Researcher: The binder covers a stretch of strands and adjoining loops on a bacterial putative pterin-4-alpha-carbinolamine dehydratase.

The target is: MTRPQIPDTAIPDGWTRDGDAIARRFTFANFSQAWGFMSRVALLAEAADHHPDWRNVWNRVDIRLTTHDAGGLTAKDTDLARAINDLKDDHRT

The starting antibody Fv is: VH: EVQLVESGGGLVQPGGSLRLSCAASGFTVSDYFMHWVRQAPGKGLEWVAEFKLSYDWIYYADSVKGRFTISADTSKNTAYLQMNSLRAEDTAVYYCAREPQPGPHEPPNPGLLYWGQGTLVTVSS VL: DIQMTQSPSSLSASVGDRVTITCRASQSIDDLLAWYQQKPGKAPKLLIYSASTLQSGVPSRFSGSRSGTDFTLTISSLQPEDFATYYCQQAFSIRFTFGQGTKVEIK

Co-folded model of the target and the binder:
């Protein structure tokens, strides 16, 4: 099956194309805030049945998304990236 | 006593290759976020790459992606920047730099706290 | 990439003057901005991180502030040793970018 091509215009704000993946860094004031963010991302990932390759060092969370079965990016990656962005920027009513 | 020493700079023709070294002391090179930053003569600073080798975490600036490769020799506590297909615009002093360790007693962001002295790469025919 | 626009490109000032350098990001970068000082022939030195936090060992005459995407480095009373070029740098994205620099000359 030919994998869909994700154009650069479909990559959400703040995410960078890195070969077959997209990646974004999130920086927080401390570990507690980083962990809380990761916990919310984990719930999004479980609901989407799509999971990141990610790292946490104290206040920094680096997230890398790709679709391994497709050998690259799919809408699963960009949809999850968009949902993650909404978590980080969601201080609205 | 964190120290970084770059070496391996020199004169090279366009299309040539060089390998720069960043020898670290006072810390284990693979355990920290590190960066290569360059500065063309008389010009400003340009970020080249970020790496944390214990993570296998490497990112390149678009201007060098595909031409530059980061590696390390942990037995020598040294990181390398392999520069291929060099161009005139790659002429610069190359610095390696290290972020502080994040934590309750250190800054939580990736400011570049420790720098080497730099090594000059000149790409000229 | 996030563009960092510094102004002015250079300035001249006398010892004791208050000096202000600005840096504007092309998008929101939160407070993830650092300021560096570089003297001729030397590596850059970190002055300020997180927009306003002074690095240990940096004199208190240096300060940083943020208003939206506009960031300011202030030297409250310029000293002879402050002759240098100053750079801002965003640390918000994976791919860092620097401002083009501001050269401060002592009259």
């Amino acid at each position: 099956m030919t994998r869909p091509q994700i154009p650069d215009t479909a990559i959400p704000d703040g995410w960078t194309r890195d070969g077959d993946a997209i990646a974004r860094r999130f920086t927080f004031a401390n570990f507690s805030q980083a962990w809380g963010f990761m916990s919310r991302v984990a719930l999004l990932a479980e609901a989407a049945d799509h999971h990141p390759d990610w790292r946490n060092v104290w206040n920094r969370v680096d997230i890398r998304l790709t679709t391994h079965d497709a050998g690259g990016l799919t809408a699963k990656d960009t949809d999850l990236a968009r949902a993650i962005n909404d978590l980080k920027d969601d201080h609205r009513t | 006593e964190v120290q970084l020493v770059e070496s391996g700079g020199g004169l090279v023709q366009p299309g040539g290759s060089l390998r720069l070294s960043c020898a670290a002391s006072g810390f284990t090179v693979s355990d920290y976020f590190m960066h290569w930053v360059r500065q063309a003569p008389g010009k400003g600073l340009e970020w080249v790459a970020e790496f944390k080798l214990s993570y296998d975490w490497i990112y390149y600036a678009d201007s060098v992606k595909g031409r530059f490769t980061i590696s390390a020799d942990t037995s020598k506590n040294t990181a390398y920047l392999q520069m291929n297909s060099l161009r005139a615009e790659d002429t610069a002093v190359y610095y390696c730099a290290r972020e502080p360790q994040p934590g309750p007693h250190e800054p939580p962001n990736p400011g570049l706290l420790y720098w080497g002295q730099g090594t000059l790469v000149t790409v000229s025919s | 990439d996030i563009q960092m626009t510094q102004s002015p490109s250079s300035l001249s000032a006398s010892v004791g003057d208050r000096v202000t350098i600005t840096c504007r990001a092309s998008q929101s970068i939160d407070d993830l901005l650092a300021w560096y000082q570089q003297k001729p022939g030397k590596a850059p030195k970190l002055l300020i991180y997180s927009a306003s936090t002074l690095q240990s060992g940096v004199p208190s005459r240096f300060s940083g502030s943020r208003s939206g995407t506009d960031f300011t480095l202030t030297i409250s009373s310029l000293q002879p040793e402050d002759f240098a070029t100053y750079y801002c740098q965003q640390a918000f994205s994976i791919r860092f970018t620097f401002g083009q620099g501001t050269k401060v000359e002592i009259k």

How do they meet?

Modeller: Numbering sequentially along each chain, the heavy chain (HC) lies over target R55 through D62, with salt bridges from HC E50 to target R25 and HC E99 to target R60. The light chain (LC) reaches target T16, A23, R24 and T27. All structures and effects here come from a prediction model rather than measurement, and real binding may differ.

Researcher: Any binding penalty from HC I58T?

Modeller: None; it's a predicted bonus, and this mutant becomes the working design. Neither side chain at this CDR-H2 position keeps a steady hold on the target, and HC Y59 loses target A23, so the contacts don't explain the gain.

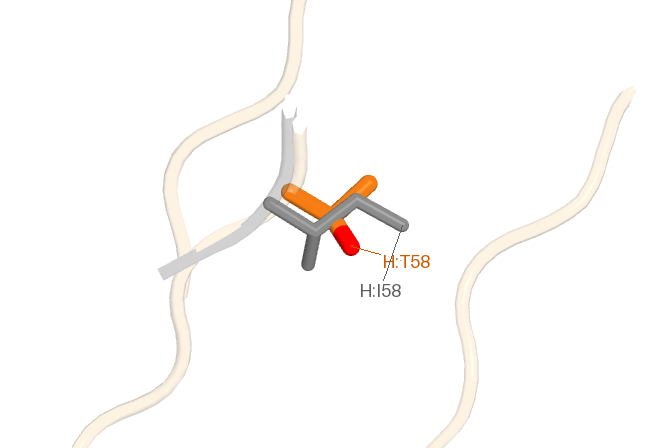
HC I58T, old side chain gray and new orange, with no target residue (blue in other close-ups) near enough to draw. The close-ups each come from a single predicted structure, whose polar contacts are dashed; a bond that most other predictions lack is treated as absent in the text.

Researcher: Would you expect HC K52G to help the binder engage the target?

Modeller: Yes, it is expected to help, and it carries forward. The lysine only grazes target V57, and the glycine grazes R55. HC L53 takes over from HC Y55 against target V57. Removing a long, positive side chain may let CDR-H2 settle against this arginine-rich surface.

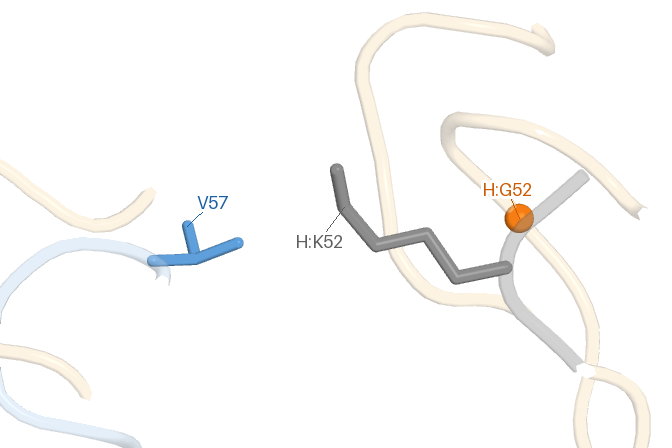
HC K52G with target V57.

Researcher: Would HC P108Y + LC L32H + LC I94D strengthen the grip?

Modeller: No, the modelled grip weakens, so these edits are dropped. The tyrosine gains target T27, F28 and A29 and a backbone hydrogen bond to N59, while LC 32 still skims target T27. But LC 94 trades contact with target A23, R24 and R25 for a place near negatively charged D62, and the binder shifts. Repulsion of the new aspartate is plausible, though not isolated.

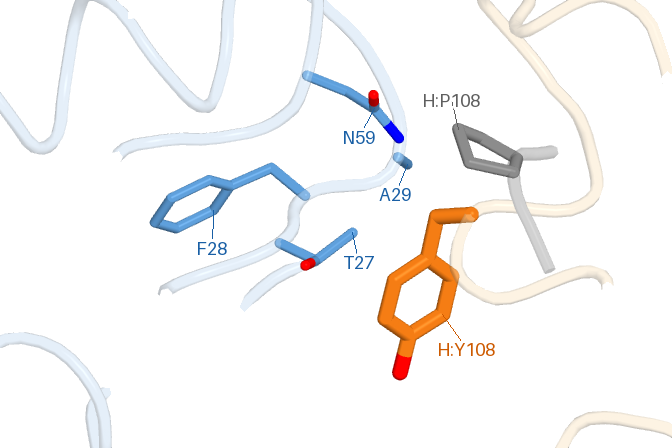
HC P108Y with target T27, F28, A29 and N59, the old binder laid onto the new pose.

Researcher: Can I order HC E50W + HC S54Y + HC W57L without worrying about losing binding?

Modeller: No, predicted binding drops sharply, and the working design stands. The mutant has no reliable placement. It gives up the glutamate's salt bridges to target R25 and R60, and the tryptophan lying across target D53, W54, R55, D62 and R64. Either loss could matter, as could added bulk where the serine brushes target R55.

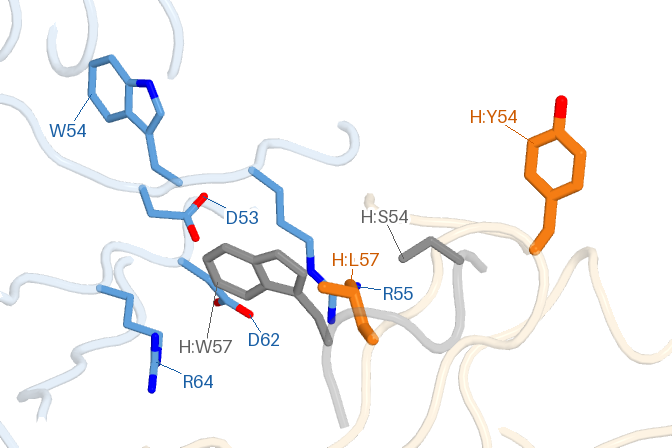
HC W57L + HC S54Y laid onto the earlier pose, with target D53, W54, R55, D62 and R64.

Researcher: Does HC F33Y + HC P108K carry a binding penalty?

Modeller: No, the model gives it a bonus, and both edits stay. The tyrosine keeps the phenylalanine's contacts with target V57 and R60. Where proline hardly reaches target N59, lysine makes a backbone hydrogen bond to it and rests against T27. HC P102 also gains target V57 and W58. Replacing proline may free the backbone to bond, but neither edit can take sole credit.

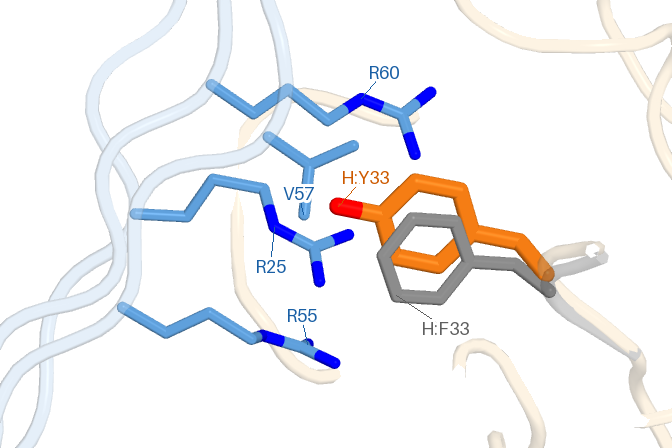
HC F33Y with target R25, R55, V57 and R60.

Researcher: Should HC Y55A + HC Q101P + HC G103R help engagement?

Modeller: Yes, predicted engagement improves, and all three join the working design. HC 55 and 101 have no lasting target contact before or after, and HC 103 stays at the fringe of target W58. HC G52 gains a backbone hydrogen bond to target R55, and HC E50 no longer sits near like-charged target D62, though HC P102 loses its bond to target W58. The benefit may come indirectly, through loop shape.

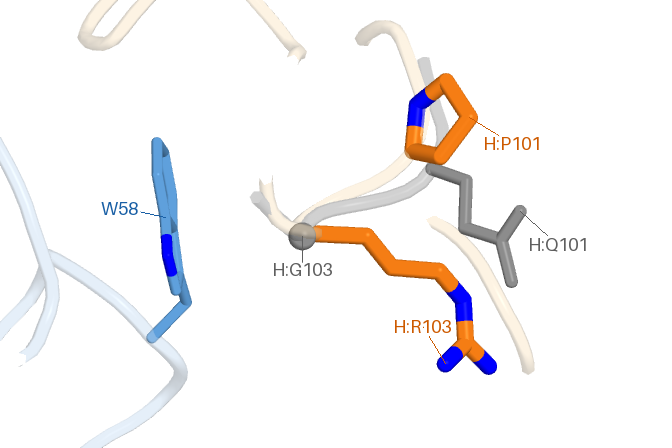
HC G103R + HC Q101P with target W58.

Researcher: Would HC D56W + HC W57M + HC P104M tighten the hold?

Modeller: No, the computed hold is far weaker, so none is kept. HC 56 exchanges a backbone hydrogen bond to target R64 for bonding and contact with D53. HC M57 retains only target R55 from the tryptophan's broad footprint, and HC 104 lets go of target W58. A flexible methionine probably cannot replace that wide, flat ring.

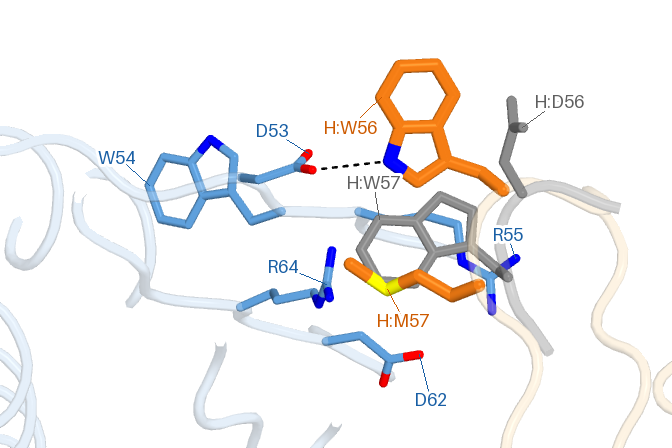
HC W57M + HC D56W with target D53, W54, R55, D62 and R64.

Researcher: Is HC Y59T + LC I94L safe to order without losing binding?

Modeller: No, binding is predicted to fall steeply, and the pair is set aside. Threonine loses the tyrosine's hydrogen bond to target D62 and merely brushes R64. LC 94 moves from target T16 toward A23 and D62, while HC E50 again sits near target D62. Shorter reach at HC 59 or altered branching at LC 94 could be responsible.

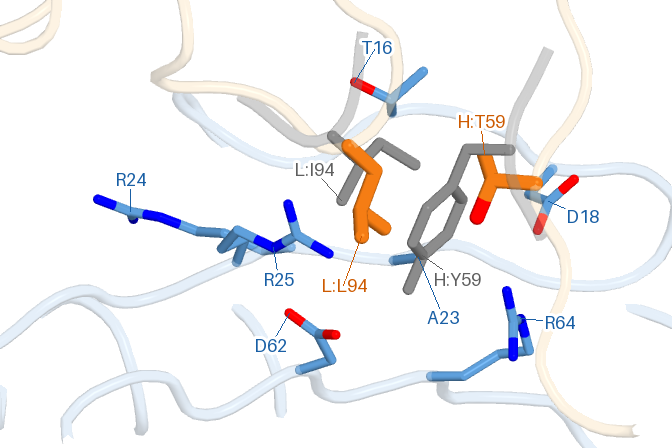
LC I94L + HC Y59T with target T16, D18, A23, R24, R25, D62 and R64.

Researcher: Any penalty from HC T58M + HC Y59I + LC R95K?

Modeller: Yes, a large predicted one, so the working design stays. The model cannot place this mutant with confidence. HC T58 has little contact to lose, but isoleucine cannot reproduce the tyrosine's hydrogen bond to target D62. Lysine may also fail to mimic the arginine, which lies against target T16 and bonds to the R17 backbone.

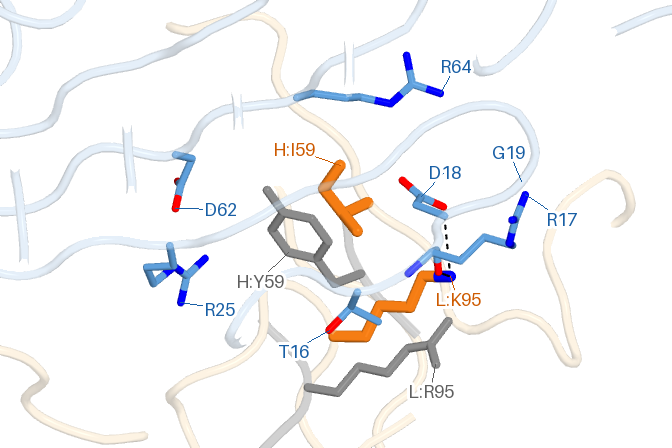
LC R95K + HC Y59I with target T16, R17, D18, G19, R25, D62 and R64.

Researcher: Would you expect HC E106Y to help engagement?

Modeller: No, modelled engagement seems unaffected, and the edit isn't adopted. Glutamate and tyrosine both just skim target W58, which may be why such different chemistry matters so little.

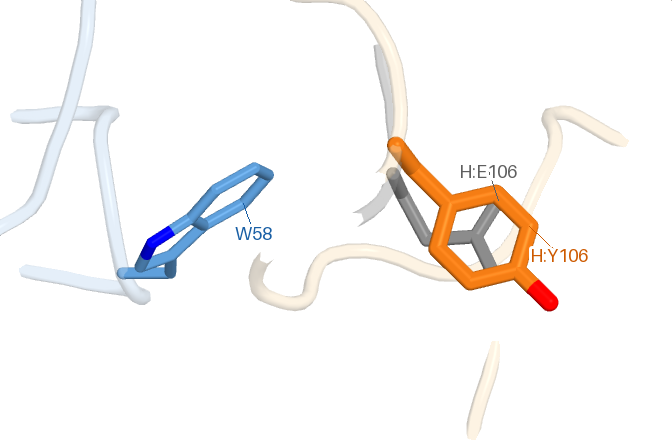
HC E106Y with target W58.

Researcher: Would HC S54T + HC Y59R + LC L32F strengthen the grip?

Modeller: No, the predicted grip weakens greatly, and these edits are left out. No dependable pose emerges to show new contacts. Beforehand, HC S54 grazes target R55, LC L32 rests on target T27, and HC Y59 bonds to target D62. Arginine might suit that aspartate, but it would bring positive charge near target R25 and R64. The cause remains uncertain.

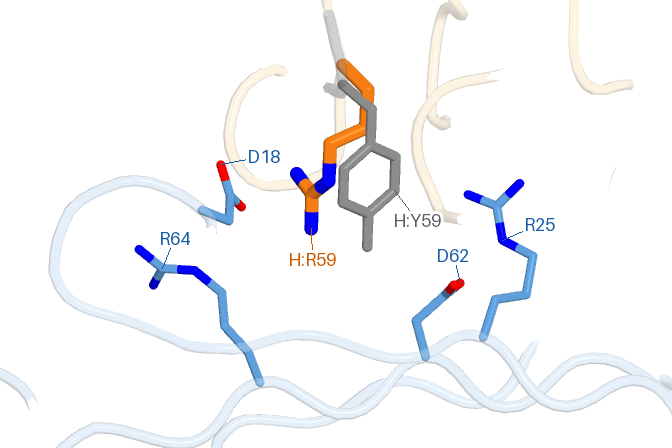
HC Y59R with target D18, R25, D62 and R64.

Researcher: Can I order HC H105G + HC E106Y + LC I29V without risking binding?

Modeller: Yes, binding is expected to improve, and this becomes the working design. HC 105 loses its faint touch on target W58, HC 106 keeps its own, and LC 29 remains without steady contact. LC I94 gains target D18. Since HC E106Y alone is neutral, the gain presumably involves the other edits, perhaps through loop adjustments.

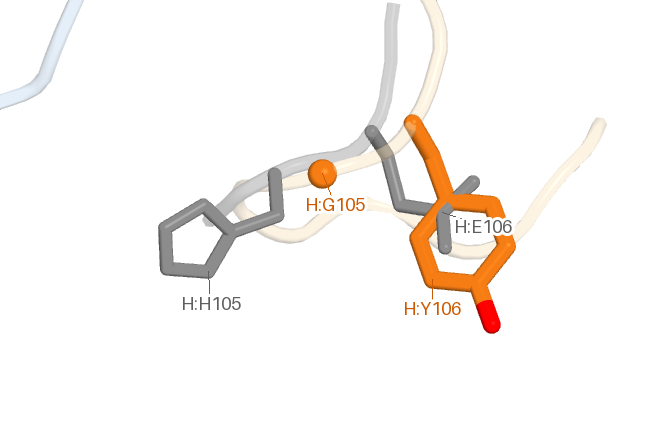
HC E106Y + HC H105G, with no target residue near enough to draw.

Researcher: Any binding penalty from HC K108I?

Modeller: None predicted, and no bonus either, so lysine stays. Isoleucine preserves the contact with target A29 and the backbone hydrogen bond to N59. It adds target W58, and LC R95 gains a salt bridge to target D18, without net benefit. The lysine's charge seems dispensable.

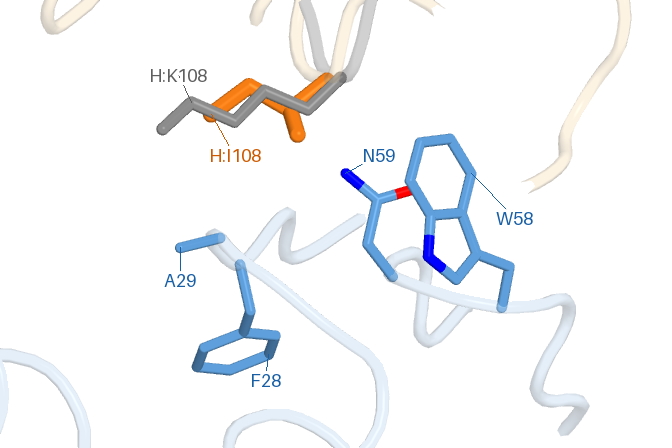
HC K108I with target F28, A29, W58 and N59.

Researcher: Should HC Y33I + LC I94L + LC F96G help the binder engage?

Modeller: No, it is expected to hinder engagement severely, and it isn't retained. HC 33 largely withdraws from target R60, LC 94 leaves target T16 and D18 for A23 and R25, and LC 96 loses its slight touch on target R25. The bond from HC G52 to target R55 also goes. Removing two aromatic rings may leave the interface poorly supported.

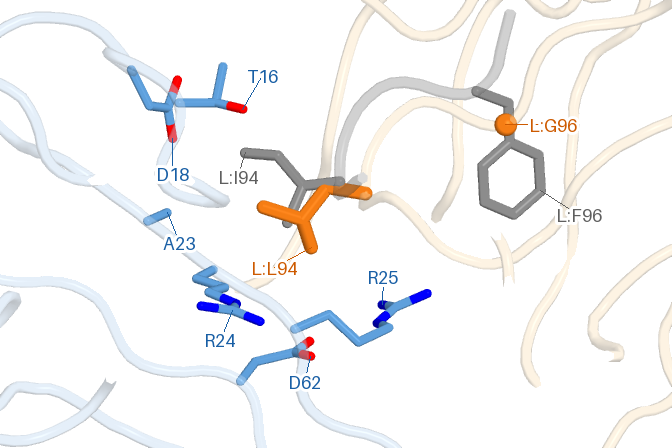
LC I94L + LC F96G with target T16, D18, A23, R24, R25 and D62.

Researcher: Would HC P110V + LC I94P firm up the grip?

Modeller: No, the computed grip is much weaker, leaving the working design unchanged. HC 110 loses a marginal contact with target R60, and LC 94 trades target T16, D18 and R24 for R25. Hydrogen bonds from HC K108 to target N59 and LC R95 to target R17 disappear. Removing one proline and adding another could distort both CDR3 loops.

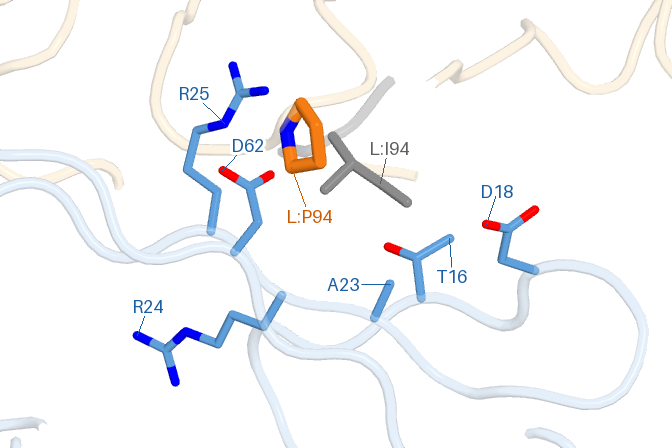
LC I94P with target T16, D18, A23, R24, R25 and D62.

Researcher: Can I order HC L53H + HC P104R + HC Y106F and expect to keep binding?

Modeller: No, predicted binding drops a long way, so the mutant is discarded. HC 53 still meets target V57, and HC 106 still skims target W58. At HC 104, however, arginine scarcely reaches target W58, which the proline rests against. Losing that ring-to-ring fit is a possible cause.

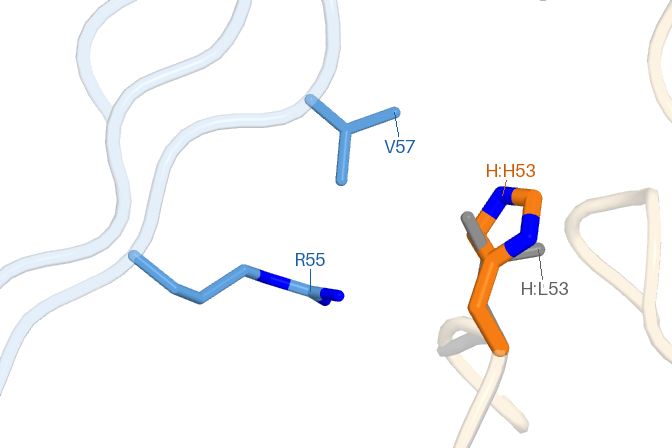
HC L53H with target R55 and V57.

Researcher: Which design comes out best overall?

Modeller: The working design, with HC F33Y + K52G + Y55A + I58T + Q101P + G103R + H105G + E106Y + P108K and LC I29V. It is predicted to bind far better than the start, with a confidently modelled interface.

Its sequence is: VH: EVQLVESGGGLVQPGGSLRLSCAASGFTVSDYYMHWVRQAPGKGLEWVAEFGLSADWTYYADSVKGRFTISADTSKNTAYLQMNSLRAEDTAVYYCAREPPPRPGYPKNPGLLYWGQGTLVTVSS VL: DIQMTQSPSSLSASVGDRVTITCRASQSVDDLLAWYQQKPGKAPKLLIYSASTLQSGVPSRFSGSRSGTDFTLTISSLQPEDFATYYCQQAFSIRFTFGQGTKVEIK

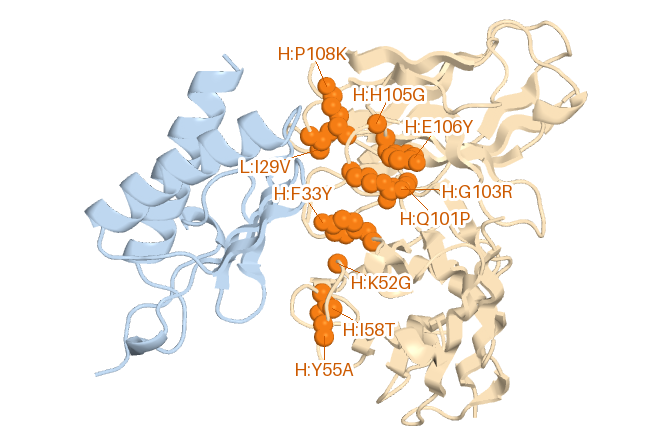
The final complex, target pale blue and binder pale orange, with side chains that differ from the start as orange spheres.

Researcher: What does this target want from a binder?

Modeller: The predictions favor aromatic and acidic side chains against its charged strands: a broad ring at HC W57 over target R55 and its neighbours, HC Y59 hydrogen bonding to target D62, an aromatic at HC 33 against target R60, and HC E50 and E99 pairing with target R25 and R60. Nonpolar HC L53, P102 and P104 cover target V57 and W58, while LC I94 and R95 hold the region around target T16. They also favor glycine over lysine at HC 52, and accept lysine or isoleucine at HC 108, where the backbone bonds to target N59.

They argue against replacing HC W57, Y59 or P104, or LC I94, even with leucine. Every mutant altering those positions is predicted to bind worse, although each carries other edits too, so their individual importance remains an inference.